Researcher: The target is a minor capsid protein, or possibly one domain of it. What is its binding site like?

Modeller: It combines a helical stretch of charged and nonpolar side chains with neighbouring strands and loops rich in hydrophobic residues.

Researcher: The target sequence is: MSVFDYNRSRTTVDRLFHKFGQSGTLIRTSNSGSSWDPDVTNDTYPCQLVVLSYSAKDIDGTLIKSGDKQVYVSPIGLKIEPETTDKLIIHGKENTIVSVLEFRPADPVVYYECQCRL

The starting minibinder, 69 residues long, is: RERILELIAILFRLLRPLIRYKLGSERRVRRLKREFRRIYRRYRRDPSISDDEAFDEVEEAIDEVLAEN

Modeller: Its first and third helices face the target. All structures and outcomes here are computed, and none is confirmed by experiment.

Researcher: What comes of changing the binder's lysine 22 to phenylalanine in helix 1 and phenylalanine 55 to tyrosine in helix 3?

Modeller: The pair is predicted to be helpful. Lys22 hydrogen-bonds to the backbone of target Val51; Phe22 gives that up but stays against target Phe20 and adds Val50 and Leu52, a nonpolar patch suited to a ring. Tyr55 keeps the old ring's contacts with target Phe4, Arg8 and Ser9 and adds a hydrogen bond to Thr12. Either replacement could explain the gain. This mutant becomes the parent, the design that further replacements are made in and compared with.

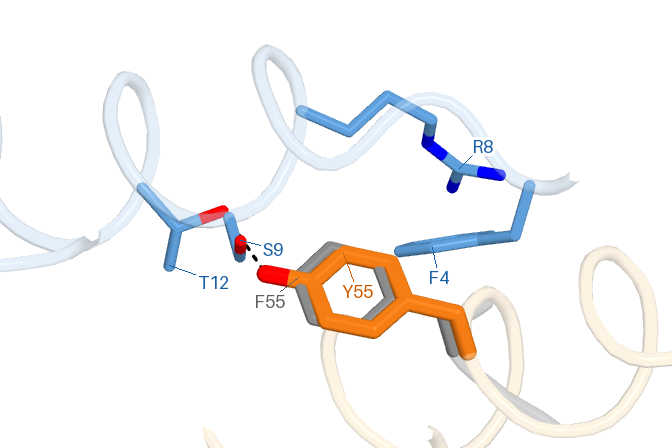
Binder phenylalanine 55 (gray) to tyrosine (orange), with target Phe4, Arg8, Ser9 and Thr12 in blue. The close-ups each come from a single predicted structure, whose polar contacts are dashed; the text counts only contacts that most of the models share.

Researcher: And arginine 13 to alanine in helix 1, with leucine 66 to arginine in helix 3?

Modeller: That is predicted to be very harmful. In the parent, Arg13 lies against target Phe103 and forms a salt bridge with Glu113, while Leu66 only grazes target Leu16 and Phe20. Alanine cannot make that bridge, but the mutant has no reliable placement, so the cause is uncertain.

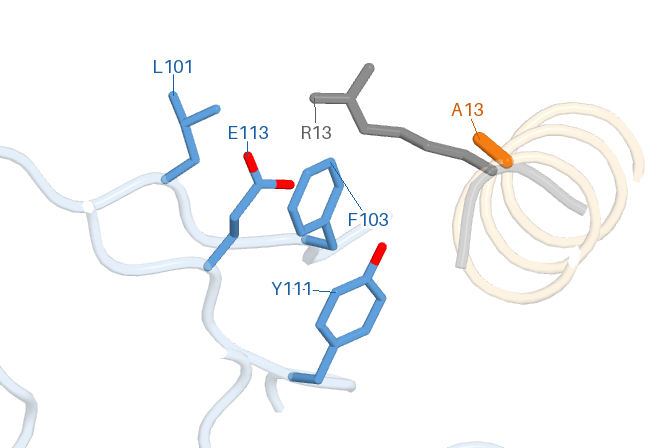
Arginine 13 to alanine, overlaid on the parent's pose, near target Phe103 and Glu113.

Researcher: What about arginine 13 to valine with phenylalanine 22 to methionine?

Modeller: These are predicted to be strongly harmful. Val13 makes no lasting contact in place of arginine's, and Met22 keeps target Phe20 but loses Val50 and Leu52. A flexible chain may cover this patch less well than a ring.

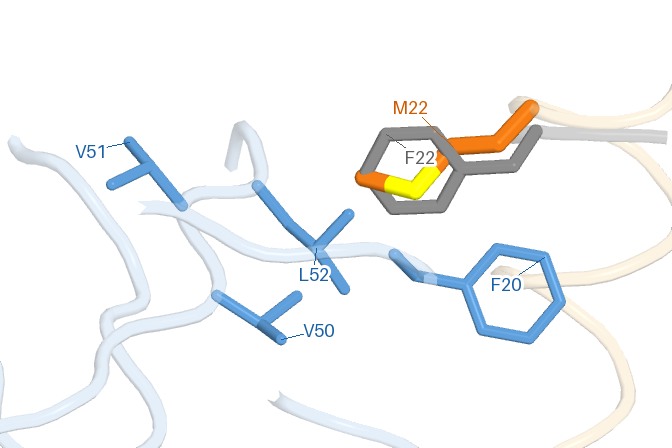
Phenylalanine 22 to methionine, beside target Phe20, Val50 and Leu52.

Researcher: Phenylalanine 22 to arginine, with tyrosine 55 to phenylalanine?

Modeller: The predicted effect is very harmful. Arg22 hydrogen-bonds to the target backbone at Phe20 and Val51 but gives up the packing against Val50 and Leu52. Phe55 touches target Thr12 yet has no hydroxyl to bond with it. The mutant thus undoes the earlier gains at both positions.

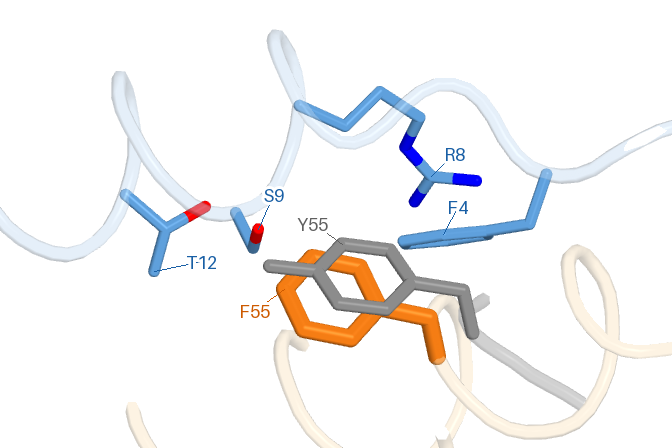
Tyrosine 55 to phenylalanine, among target Phe4, Arg8, Ser9 and Thr12.

Researcher: How does tyrosine 21 to tryptophan, in helix 1, fare with tyrosine 55 to valine?

Modeller: Together they are predicted to be harmful. Trp21 retains tyrosine's contact with target Leu52 and adds Ser53. Val55 keeps target Phe4 and Arg8 but loses Ser9 and the Thr12 hydrogen bond, so its short, nonpolar side chain may be the liability.

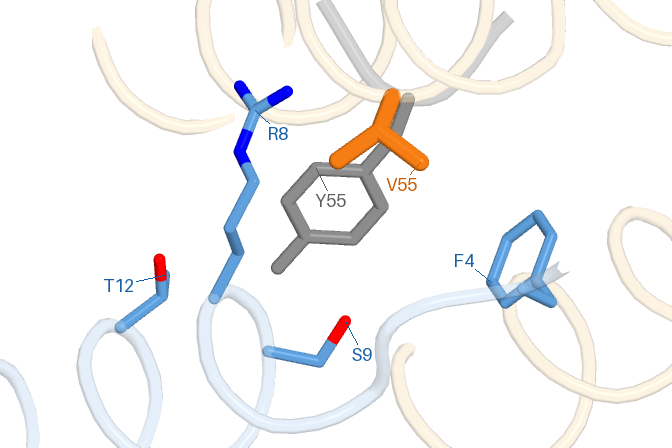
Tyrosine 55 to valine, with target Phe4, Arg8, Ser9 and Thr12.

Researcher: Suppose tyrosine 55 to valine comes with aspartate 51 to arginine, also in helix 3.

Modeller: That combination is predicted to be severely harmful. Arg51 rests against target Phe4 as aspartate does, and Val55 now reaches only that same residue. Extra positive charge may also suit a helix facing target Arg8 poorly.

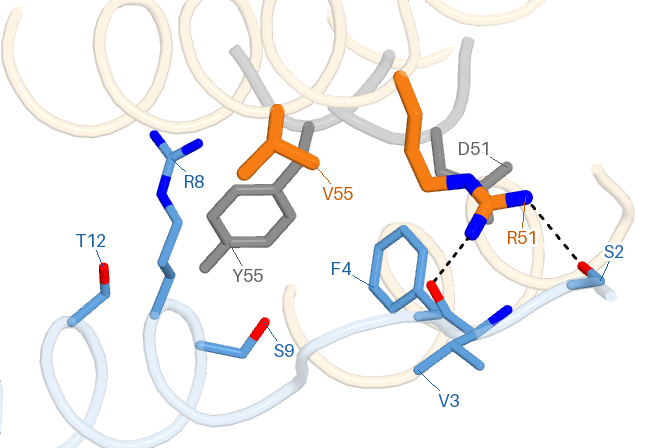
Tyrosine 55 to valine and aspartate 51 to arginine, near target Phe4, Arg8 and Thr12.

Researcher: What of glutamate 6 to tyrosine and leucine 18 to glutamine, both in helix 1?

Modeller: They are predicted to be very harmful. The parent's Glu6 touches target Pro105, and its Leu18 touches target Phe20. A polar amide may be a poor partner for that ring, but the mutant's pose is too uncertain to read new contacts from.

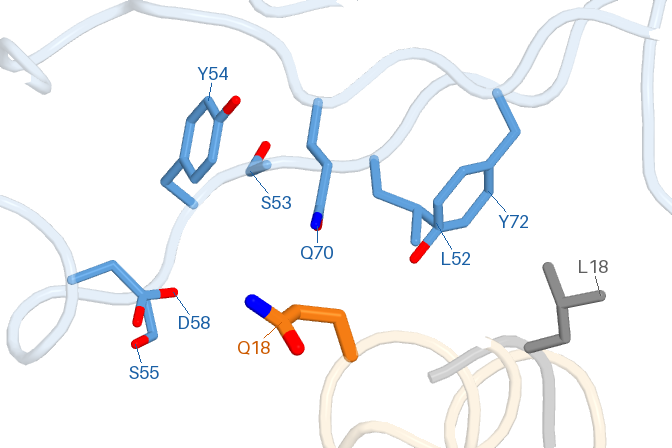
Leucine 18 to glutamine, overlaid on the parent's pose, near target Leu52, Gln70 and Tyr72.

Researcher: In the same helix, isoleucine 4 to phenylalanine and proline 17 to lysine?

Modeller: This pair is predicted to be helpful, and the mutant becomes the parent. Binder Phe4 keeps isoleucine's contact with the target's own Phe4 and adds a backbone hydrogen bond with target Tyr6. Where Pro17 touches target Leu52 and Tyr72, Lys17 runs along Leu52, forms a salt bridge with Asp58 and hydrogen-bonds to Gln70. Removing a proline may also steady the helix. The gain comes even though binder Arg13 lets go of target Phe103 and Glu113, so those contacts appear dispensable here.

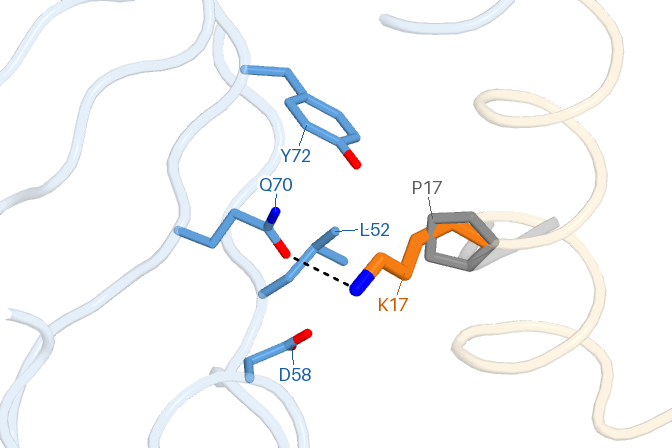
Proline 17 to lysine, with target Leu52, Asp58, Gln70 and Tyr72.

Researcher: What happens with leucine 14 to tyrosine in helix 1 and glutamate 59 to tryptophan in helix 3?

Modeller: A strongly harmful effect is predicted. Leu14 nestles among target Val13, Phe17, Tyr72 and Tyr111, while Glu59 pairs with target Arg8 and hydrogen-bonds to Thr12. Crowding the pocket and losing the charge are plausible causes, though the mutant has no dependable pose to show either.

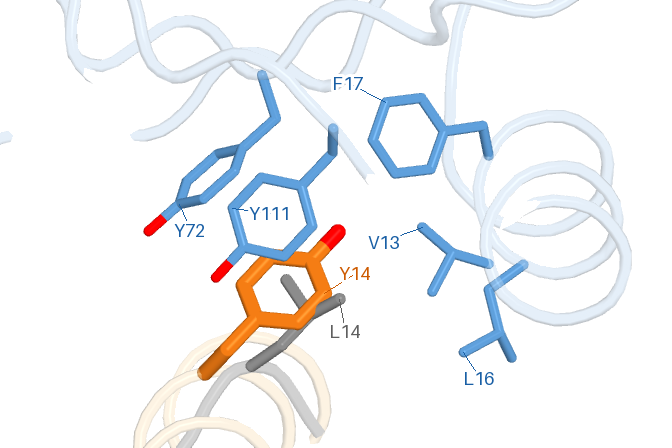
Leucine 14 to tyrosine, among target Val13, Phe17, Tyr72 and Tyr111.

Researcher: And glutamate 59 to tryptophan with aspartate 51 to methionine?

Modeller: That is predicted to be harmful. Met51 keeps target Phe4 and adds Ser2. Trp59 leans on target Thr12 and Arg15, which seems a poor exchange for glutamate's salt bridge and hydrogen bond.

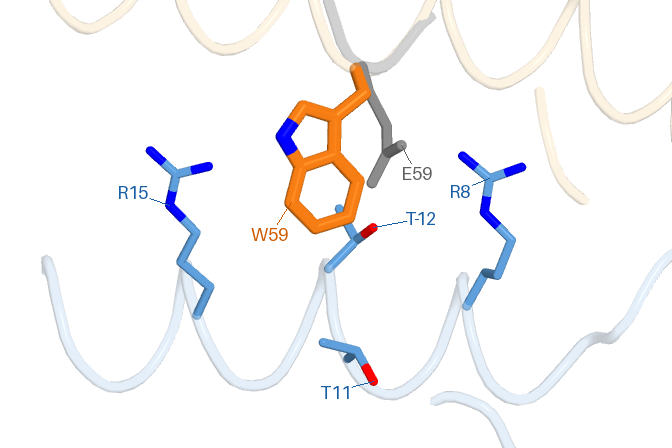
Glutamate 59 to tryptophan, beside target Arg8, Thr12 and Arg15.

Researcher: How about the binder's phenylalanine 4 to leucine, with aspartate 51 to isoleucine?

Modeller: These are predicted to be harmless, leaving the design about level, so the parent stays. Leu4 loses the ring's steady hold on the target, while Ile51 still touches target Phe4. Binder Arg3 and Leu7 leave target Pro105, but binder Ile10 gains target Val110 and Tyr111, perhaps compensating.

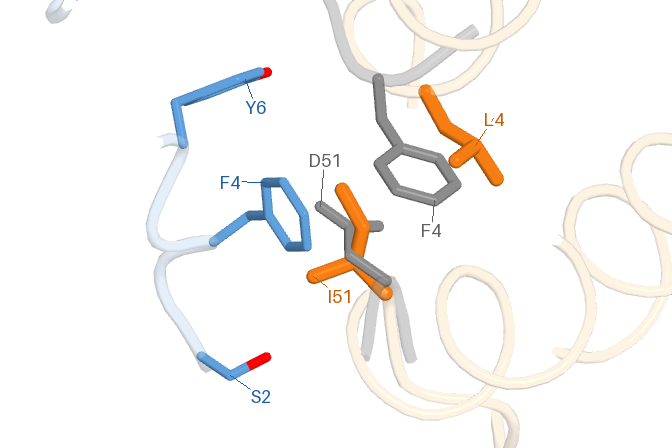
Aspartate 51 to isoleucine and phenylalanine 4 to leucine, near target Ser2, Phe4 and Tyr6.

Researcher: Leucine 11 to serine and leucine 15 to phenylalanine, midway along helix 1?

Modeller: The replacements are predicted to be harmful. Leu11 only brushes target Val13, and Ser11 has no stable contact. Phe15 keeps leucine's contact with target Leu16 and adds Val13, while binder Leu18 shifts from target Tyr72 to Phe17. These contacts do not clearly explain the decline; serine's low helix propensity might contribute.

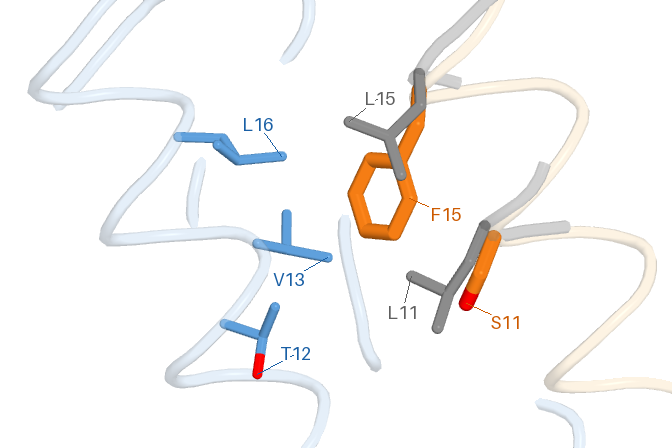
Leucine 15 to phenylalanine and leucine 11 to serine, with target Thr12, Val13 and Leu16.

Researcher: What do leucine 14 to phenylalanine and lysine 17 to leucine do?

Modeller: Their predicted effect is harmful. Phe14 stays among the target's aromatic residues but trades target Val13 for Leu16. Leu17 touches only target Tyr72 and cannot make lysine's polar links to Asp58 and Gln70. Either the altered fit or the lost links could matter.

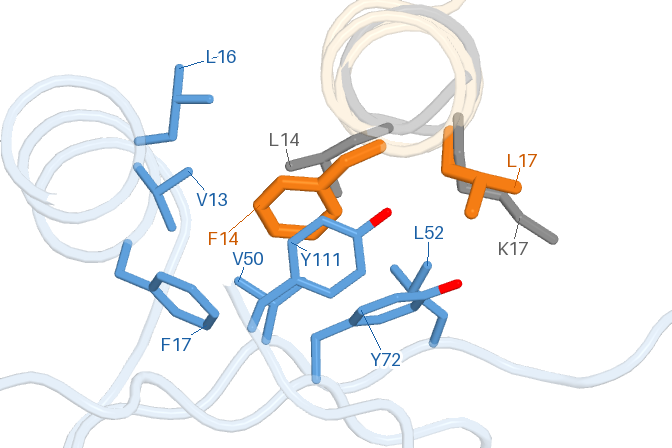
Leucine 14 to phenylalanine and lysine 17 to leucine, near target Val13, Leu16, Phe17 and Tyr72.

Researcher: And arginine 3 to proline, at the start of helix 1, with tyrosine 43 to valine in helix 2?

Modeller: They are predicted to be helpful, and both pass into the parent. Pro3 meets target Pro105 just as arginine does, and neither residue at binder position 43 holds a contact with the target, so contacts do not explain the gain. Proline is often well tolerated in a helix's first turn, and the benefit may lie in the binder's own fold.

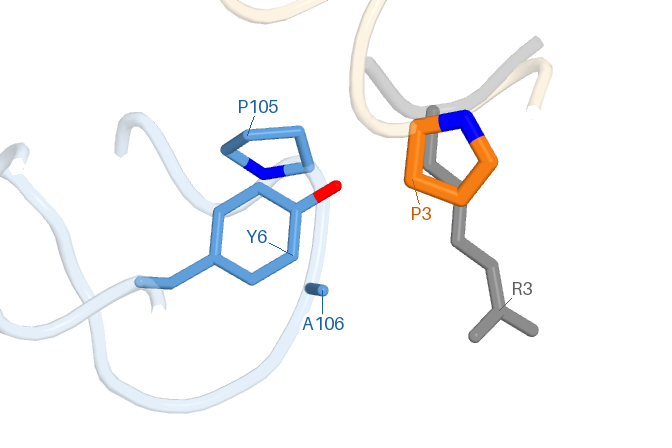
Arginine 3 to proline, beside target Tyr6, Pro105 and Ala106.

Researcher: What about tyrosine 21 to leucine with glutamate 59 to tryptophan?

Modeller: This pairing is predicted to be very harmful. Tyr21 sits against target Leu52, which Leu21 merely skims. Trp59 hydrogen-bonds to target Thr12 and touches Leu16, but lacks the salt bridge to Arg8. Binder Glu6, Leu7 and Ile10 also slip off target Pro105.

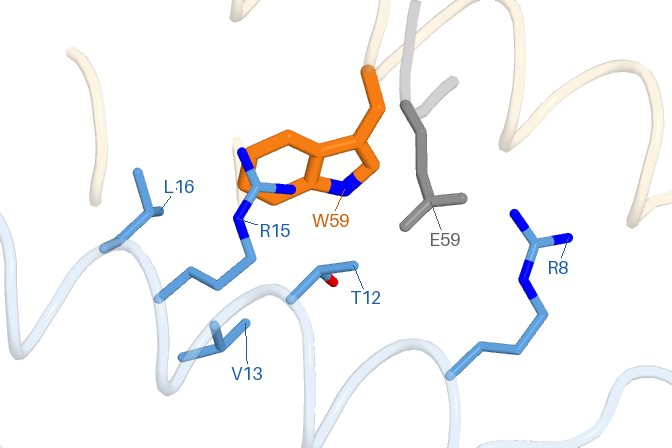
Glutamate 59 to tryptophan, with target Arg8, Thr12 and Leu16.

Researcher: And aspartate 51 to tryptophan with glutamate 59 to histidine?

Modeller: These are predicted to be strongly harmful. Trp51 keeps the contact with target Phe4. His59 hydrogen-bonds to target Arg8 and Thr12, but probably cannot stand in for a negative charge. Binder Pro3 and Leu7 also lose target Pro105.

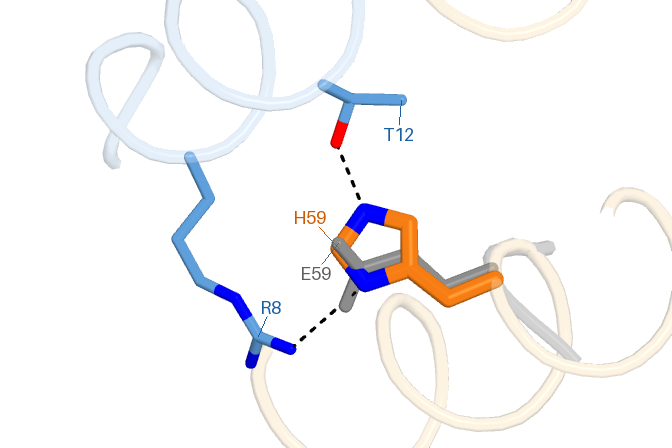
Glutamate 59 to histidine, beside target Arg8 and Thr12.

Researcher: Which design comes out best overall?

Modeller: The parent carrying Pro3, Phe4, Lys17, Phe22, Val43 and Tyr55. It is predicted to be far better than the start, with a confidently modelled interface. Its sequence is: REPFLELIAILFRLLRKLIRYFLGSERRVRRLKREFRRIYRRVRRDPSISDDEAYDEVEEAIDEVLAEN

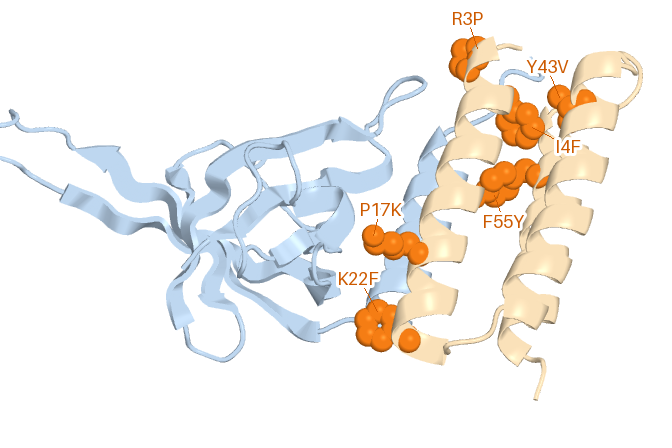
The whole final complex, with the target pale blue, the binder pale orange and side chains that differ from the start as orange spheres.

Researcher: So what does this target want from a binder?

Modeller: The replacements come in pairs, so preferences at single positions are inferences. On helix 1, the predictions favor a nonpolar face: Leu7 and Ile10 by target Pro105, Leu14 in the aromatic pocket, Leu18 by target Phe20, and a ring at position 22 across target Phe20, Val50 and Leu52. Position 17 suits a long, positive side chain that reaches target Gln70, although the bridge to Asp58 is absent from the final model.

On helix 3, they favor Tyr55 for its packing and its hydrogen bond to target Thr12, along with acidic side chains: Asp52, Asp56 and Glu59 face target Arg8, and Asp63 faces target Arg15. Binder positions 4 and 51 seem to allow some variation.

The predictions argue against rings at binder position 14, a polar residue at 18, losing the ring at 22, shrinking 55 or removing the charge at 59. Shortening Arg13 also looks risky, even though its contacts do not persist.